The site on this XRE family transcriptional regulator from Vibrio poses a problem of mixed chemistry. Its helices present large nonpolar side chains beside acidic ones, with a short loop offering bare backbone. A binder must cover the greasy surface without burying charges or polar groups that lack a partner. Here the binder is a nanobody of 119 residues.

Target sequence: MTDKKKPAETLSVYLDKWGVKITEVVEVSGRTRSTVDEWWRRQDLAMLDMAVSAIIFNTAVTQKAKNFAIRRKLGA

Starting nanobody: QVQLVESGGGLVQAGGSLRLSCAASGSISNYIGMGWYRQAPGKQRELVAAILISGFTIYADSVKGRFTISRDNAKNTVYLQMNSLKPGDTAVYYCNLGLKEGGRRQNYWGQGTQVTVSS

The two are predicted to dock like this:
Amino acid sequence: MTDKKKPAETLSVYLDKWGVKITEVVEVSGRTRSTVDEWWRRQDLAMLDMAVSAIIFNTAVTQKAKNFAIRRKLGA
Amino acid sequence: QVQLVESGGGLVQAGGSLRLSCAASGSISNYIGMGWYRQAPGKQRELVAAILISGFTIYADSVKGRFTISRDNAKNTVYLQMNSLKPGDTAVYYCNLGLKEGGRRQNYWGQGTQVTVSS
């Protein structure tokens, strides 16, 4: 499982493919920038893609990227 | 320019199923995702389901377990399989296509297809 083509790609570049800025991910998720950077570092694409979906389709921006409960608060 | 063509709407009895299709044509390089919205009379348009080009999907809580969104990359077509339909699912269903153009997100809408669920 090592097929991470991450070396040539930064979080900003990844999000730009979606037309999304890091600040939008921070805002919609309600997390710190550091936490969002950690998602990228760990390649937690599920967390990032949920935020991206909310931004592109405007579904959770209003209500609740918190239901983005996927964060499941594993760190709880 | 992008054109979206929805099909598959109609009248169905409660408990029945329908499959909506949305085919996108035109220049769709930089496609980022597609989704289905619905709007019932007197209500605001709401997202039903969406699928990113990565395959990631999201659903409204009211349809989870009953509706499935899927995509045929070869045809630039998205489908919405709607099972166990209820009268409350009655609405005009709109396809939406997300693109990145000139560094900006753009969303395109279809004309809508009516779904009517009789009790």

All structures and outcomes are computed: each verdict rests on a predicted interface, with no binding experiment behind it. Each design is made from, and compared with, the best one so far, called the template. Mutations are always in the nanobody, and numbering runs sequentially along each chain rather than by an antibody scheme.

## Design 1: Phe56Tyr/Asn96His/Arg105Gly

In CDR2, Phe56 lies against the target's Asp49 and Met50. In CDR3, Asn96 grazes target Phe57, while Arg105 forms a salt bridge with target Glu24, hydrogen-bonds to the backbone of Gly19 and rests on Gly19 and Ile56. The design comes out far behind in the prediction, with no reliable binding pose. Glycine can replace none of the arginine's interactions, a plausible cause, though the other mutations may contribute.

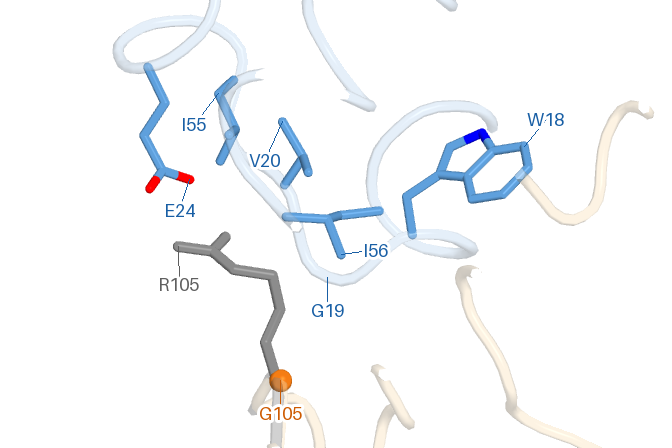
Arg105Gly near target Gly19, Glu24 and Ile56, with the variant laid onto the template's pose; the old side chain is gray, the new one orange and the target's residues blue. Here and below, any dashes link polar atoms that lie close in one sampled model; a bond that most other predictions lack is treated as absent in the text.

## Design 2: Leu52Arg/Arg105Gln

Leu52 in CDR2 contacts the target's Trp18 and Asp49, and Arg105 links target Gly19 and Glu24. Predicted affinity is much lower, and the model cannot place the nanobody with confidence. Glutamine can donate hydrogen bonds but lacks arginine's charge and reach, while a long, charged side chain may fit poorly in the leucine's place.

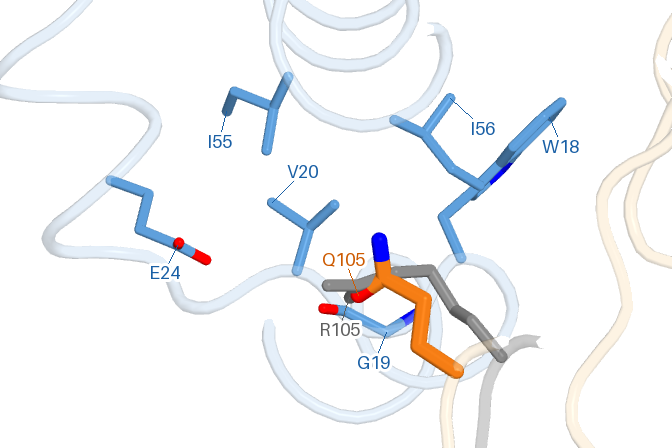
Arg105Gln beside target Gly19, Val20 and Glu24.

## Design 3: Tyr31Ile

Tyr31 in CDR1 makes no consistent contact with the target. The mutant is a better predicted binder and becomes the template. Ile31 makes no steady contact either, so the interface does not explain the gain; an effect on the loop's shape is one possibility.

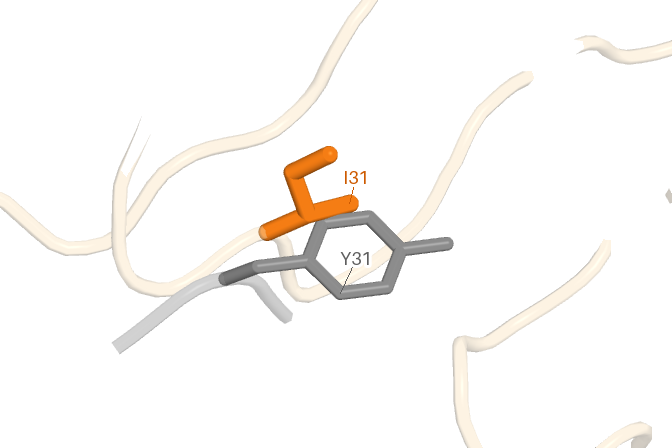
Tyr31Ile, with no target residue close enough to be drawn.

## Design 4: Ile51Gln/Leu52Val/Phe56Leu

All three mutations fall in CDR2. Ile51 has no regular partner, Leu52 sits against target Trp18, Asp49, Val52 and Ser53, and Phe56 covers target Ala46, Asp49 and Met50. This is a far poorer predicted binder, with no dependable pose. Shrinking two nonpolar side chains probably leaves the target helix poorly covered, and the polar Gln51 could also unsettle the loop.

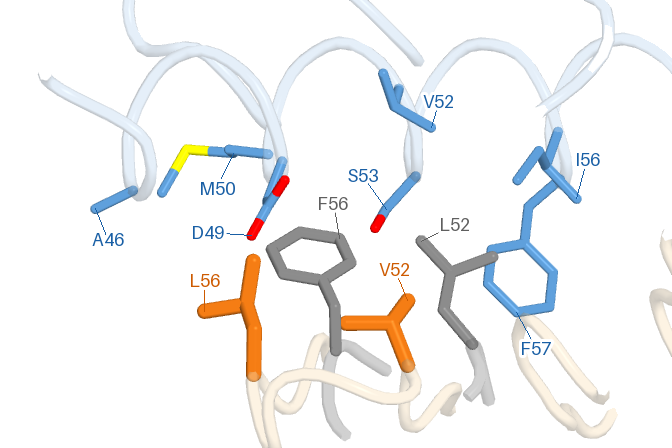
Leu52Val and Phe56Leu near target Asp49, Met50, Val52 and Ser53.

## Design 5: Ser54His

Ser54 in CDR2 rests on the target's Trp18. Predicted affinity is essentially unchanged, and the template stays. His54 keeps that contact and adds a hydrogen bond to target Asp49. The new bond may only repay the cost of taking water away from the two polar groups.

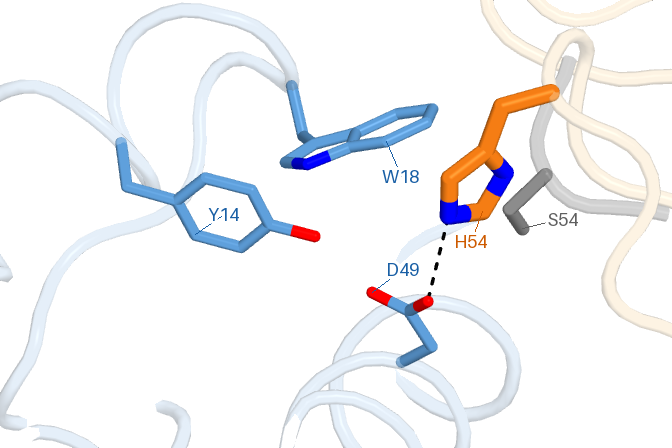
Ser54His with target Tyr14, Trp18 and Asp49.

## Design 6: Ile53Ser/Lys100Leu/Gln106Val

Ile53 in CDR2 leans on target Trp18. In CDR3, Lys100 binds target Asp16 through a salt bridge and a backbone hydrogen bond, and Gln106 has no lasting contact. The design comes out level with the template in the prediction and is not kept. The pose shifts: Ser53 of the nanobody only brushes Trp18, Leu100 settles on Trp18 and Gly19, and Val106 stays clear. The nanobody's Ser54 gains a hydrogen bond to target Asp49. Gains may offset losses, and the bridge to Asp16 appears dispensable.

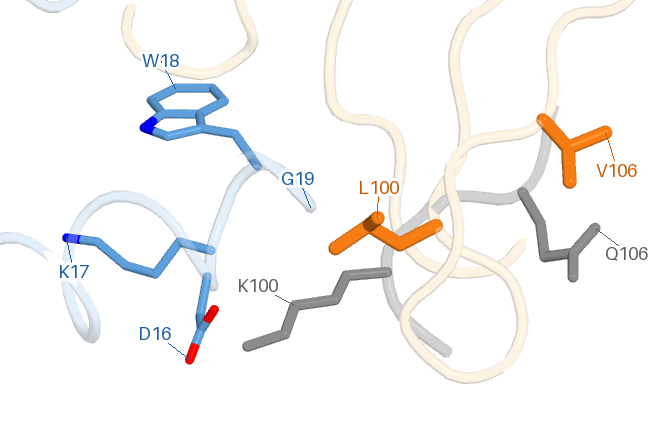
Lys100Leu and Gln106Val, with target Asp16, Lys17, Trp18 and Gly19.

## Design 7: Ile32Gln/Arg105Ser

Ile32 in CDR1 fits against the target's Trp18 and Ile56, and Arg105 reaches target Gly19, Ile56 and Glu24. Predicted affinity falls steeply, and no trustworthy complex emerges. Either mutation could be responsible: glutamine brings an amide to a greasy patch, and serine is too short and uncharged to stand in for arginine.

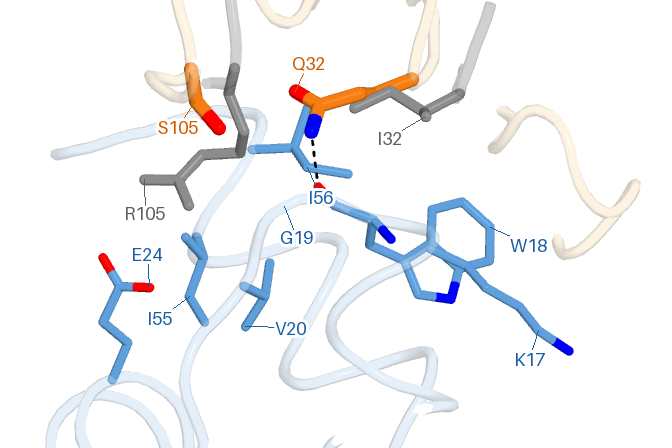
Arg105Ser and Ile32Gln near target Trp18, Gly19, Glu24 and Ile56.

## Design 8: Gly33Gln/Ile58Leu/Arg105Leu

Gly33 in CDR1 just reaches target Phe57, Ile58 in CDR2 lies on target Met50 and Ser53, and Arg105 holds its links to Gly19 and Glu24. The design finishes far behind in the prediction, its pose uncertain. Leucine at 105 could mimic the nonpolar stem of arginine, but neither polar interaction. Gln33 may also crowd a spot that held no side chain.

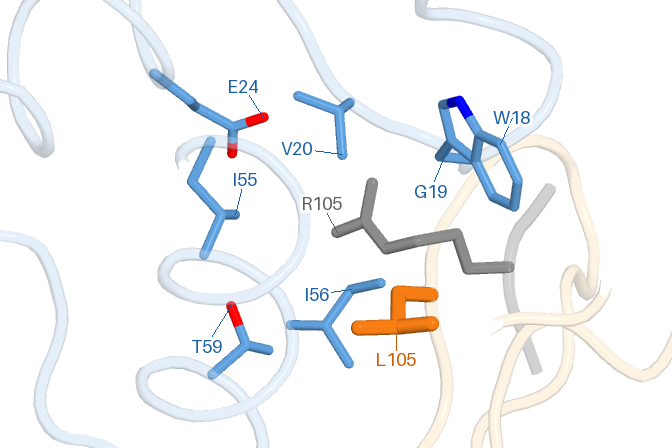
Arg105Leu near target Gly19, Glu24 and Ile56.

## Design 9: Ile32Leu/Ile58Asn/Lys100Leu

Ile32 contacts target Trp18 and Ile56, Ile58 contacts target Met50 and Ser53, and Lys100 pairs with target Asp16. The design comes out ahead in the prediction, and all three mutations pass into the template.

Leu32 keeps both nonpolar partners, Asn58 hydrogen-bonds to target Ser53, and Leu100 lightly touches the target from Asp16 to Gly19. The nanobody's Ser54 also gains a hydrogen bond to Asp49, and its Phe56 reaches Ser53. A better polar match along this helix may outweigh the lost salt bridge, but no single mutation can be credited.

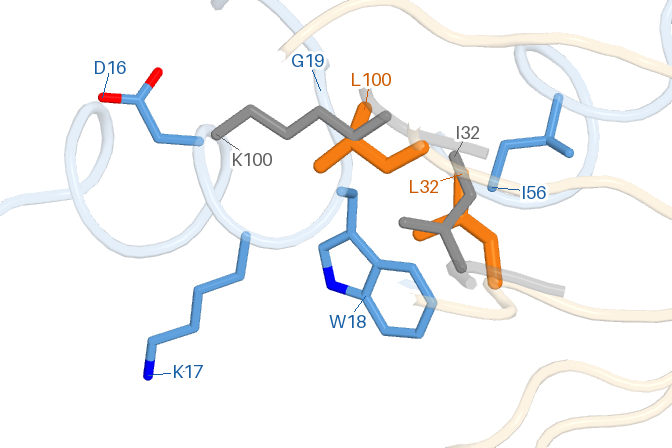
Ile32Leu and Lys100Leu with target Asp16, Trp18, Gly19 and Ile56.

## Design 10: Tyr59Phe/Arg105Asn

Tyr59 in CDR2 has no stable target contact, whereas Arg105 engages target Gly19 and Glu24. The result is a much poorer predicted binder that lacks a convincing pose. Since Tyr59Phe only removes a hydroxyl from a residue outside the interface, suspicion falls mainly on the short, neutral Asn105.

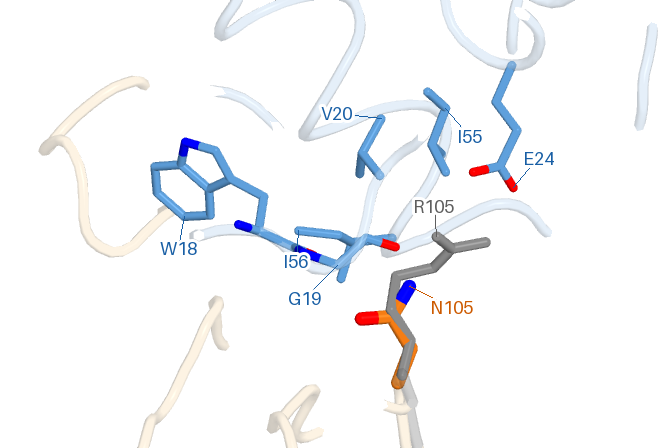
Arg105Asn near target Gly19 and Glu24, with the variant laid onto the template's pose.

## Design 11: Leu52Thr/Asn58Tyr

Leu52 spans the target's Trp18, Asp49, Val52 and Ser53, and Asn58 hydrogen-bonds to that serine. Predicted affinity is lower. Thr52 retains only Trp18, and Tyr58 merely skims Ser53. Nanobody Ser54 loses its bond to Asp49, and Asn96 its contact with Phe57. The smaller threonine and bulkier tyrosine together seem to loosen the fit of CDR2.

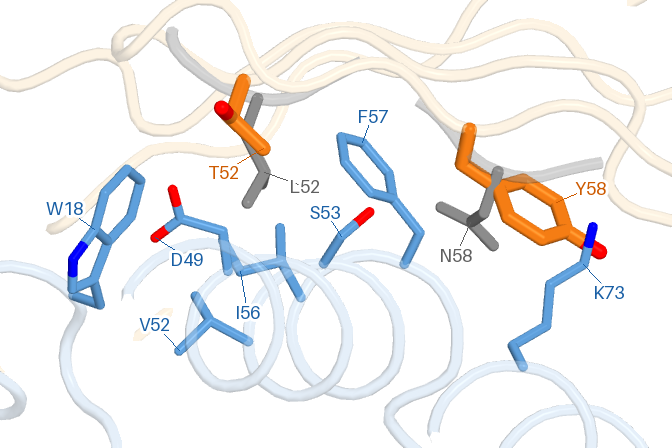
Leu52Thr and Asn58Tyr near target Trp18, Asp49, Val52 and Ser53.

## Design 12: Phe56Tyr/Asn58Gly/Gly98Phe

Phe56 covers target Asp49, Met50 and Ser53, Asn58 bonds to Ser53, and Gly98 in CDR3 is in faint contact with target Ile56 and Phe57. This design comes out behind in the prediction. Tyr56 keeps the same partners, Gly58 has none, and Phe98 presses on target Ile56, Phe57 and Ala60. The pose shifts, and the nanobody's Tyr37 and Asn96 lose their packing against Phe57, although other contacts form. The large ring at 98 may displace the nanobody, and the missing hydrogen bond may add to the cost.

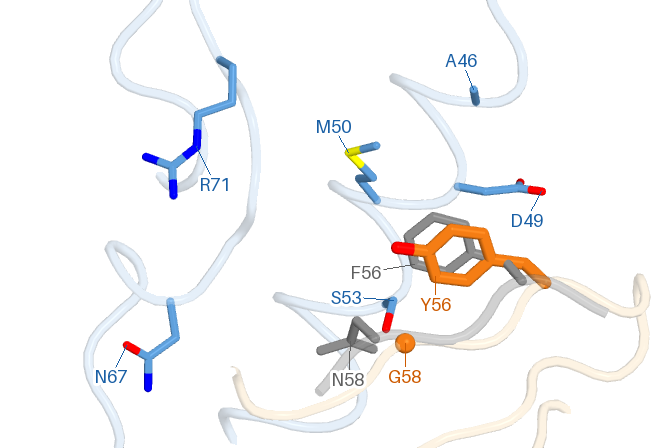
Phe56Tyr and Asn58Gly near target Asp49, Met50 and Ser53.

## Design 13: Phe56Arg

The ring of Phe56 lies across target Asp49, Met50 and Ser53. With arginine there, the nanobody is a poorer predicted binder. Arg56 forms a salt bridge with Asp49 and touches target Ala46, but leaves Met50 and Ser53, and the nanobody's Ser54 loses its own bond to Asp49. The ion pair apparently cannot make up for the ring's packing and that hydrogen bond.

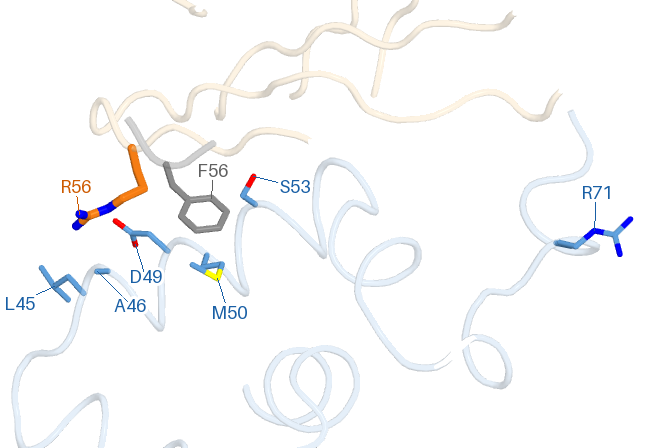
Phe56Arg with target Ala46, Asp49, Met50 and Ser53.

## Design 14: Leu32Met/Gly33Asn/Ala50Thr

Leu32 sits on target Trp18 and Ile56. Gly33 lightly touches target Phe57, and Ala50 in CDR2 is set against the same ring. Predicted affinity is far lower. In a shifted pose, Met32 keeps only Trp18, Asn33 meets Ile56, and Thr50 leaves Phe57 to graze target Ser53. Framework Tyr37 loses its hydrogen bond to the Phe57 backbone. Enlarging two small residues probably takes up room that this ring needs.

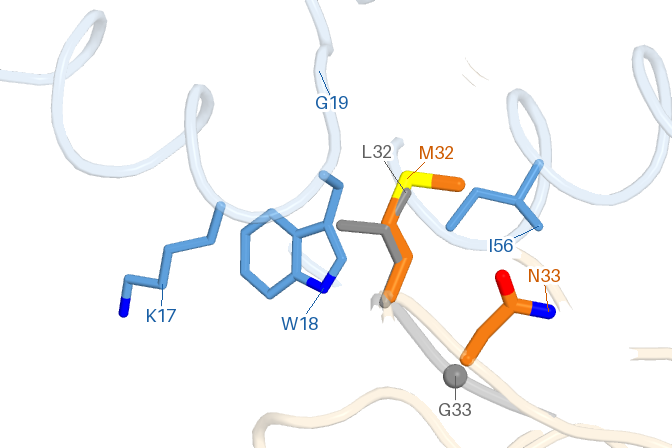
Leu32Met and Gly33Asn near target Trp18 and Ile56, with the template laid onto the variant's pose.

## Design 15: Ser54Arg/Gly98Val

Ser54 touches target Trp18 and hydrogen-bonds to Asp49, while Gly98 hardly reaches target Ile56 and Phe57. Predicted affinity is higher, and both mutations enter the template.

Arg54 lies along target Trp18 and Leu45 and forms a salt bridge with Asp49. Unlike Arg56, it makes this ion pair without sacrificing an aromatic ring. Val98 packs against Ile56 and Phe57, seemingly filling space without the shift seen in the design carrying Phe98. The nanobody's Asn96 and Asn107 lose their contacts with those two residues. Either mutation, or both, could supply the gain.

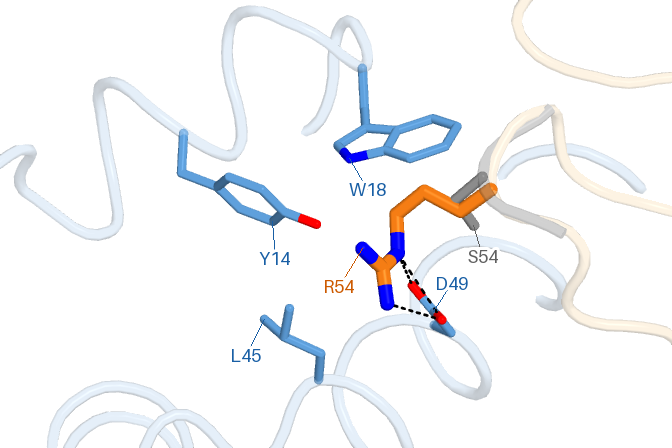
Ser54Arg with target Trp18, Leu45 and Asp49.

## Design 16: Ala50Asn/Arg54Lys/Leu100Tyr

Ala50 abuts target Phe57, Arg54 touches target Trp18 and Leu45 while pairing with Asp49, and Leu100 rests on target Lys17. The design falls far behind in the prediction. Lys54 keeps the salt bridge and bonds to target Tyr14, but loses Leu45. Asn50 bonds to target Ser53 while still touching Phe57, and Tyr100 moves to Gly19. Nanobody Tyr37 no longer packs against Phe57, nor Leu52 against Asp49. Crowding at position 50 is a possible cause, though the contacts do not fully explain so large a drop.

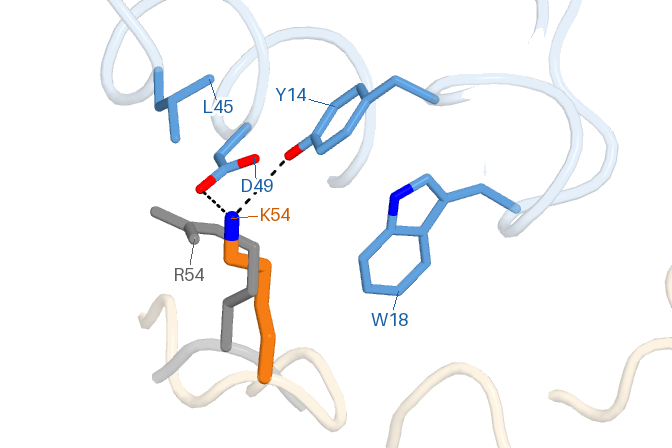
Arg54Lys with target Tyr14, Trp18, Leu45 and Asp49.

## What the target asks of a binder

The best nanobody is design 15, which carries Tyr31Ile/Ile32Leu/Ser54Arg/Ile58Asn/Gly98Val/Lys100Leu. It is a far better predicted binder than the starting sequence, and its interface is modelled with confidence.

Final sequence: QVQLVESGGGLVQAGGSLRLSCAASGSISNILGMGWYRQAPGKQRELVAAILIRGFTNYADSVKGRFTISRDNAKNTVYLQMNSLKPGDTAVYYCNLVLLEGGRRQNYWGQGTQVTVSS

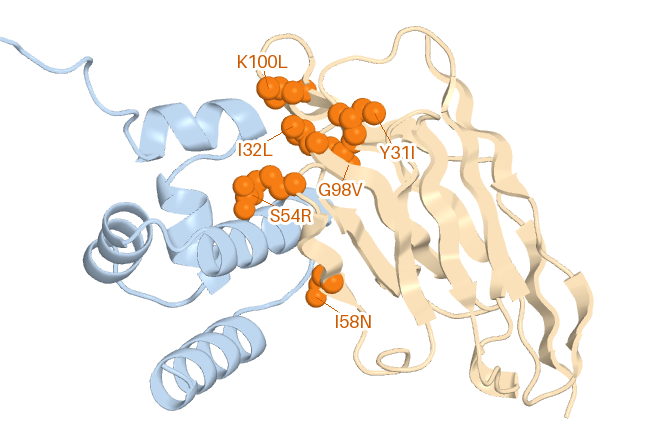
The whole final complex, with the target pale blue, the nanobody pale orange and the side chains that differ from the start shown as orange spheres.

The predictions favor close nonpolar cover of the target's Trp18, Ile56 and Phe57. The nanobody's Leu32, Leu52 and Ile53 surround Trp18, and Val98 meets Ile56 and Phe57. Framework Tyr37 and Leu47 also enclose Phe57, where small residues at 33 and 50 appear to leave the necessary room. Position 56 does best with an aromatic ring over target Met50.

Positive charge is favored in two places. Arg105 joins target Glu24 and the Gly19 backbone, and every design replacing it loses a reliable pose, although each also carries other mutations. Arg54 pairs with target Asp49 while packing on Trp18 and Leu45. By contrast, position 100 accepts leucine and gives up its bridge to target Asp16. Ile31 and Asn58 are retained without a steady contact in the final model.

The predictions argue against replacing Arg105, shortening Leu52, adding bulk at 33 or 50, and trading the ring at 56 for a charge. Extra hydrogen bonds and salt bridges seem to help only when the surrounding packing survives.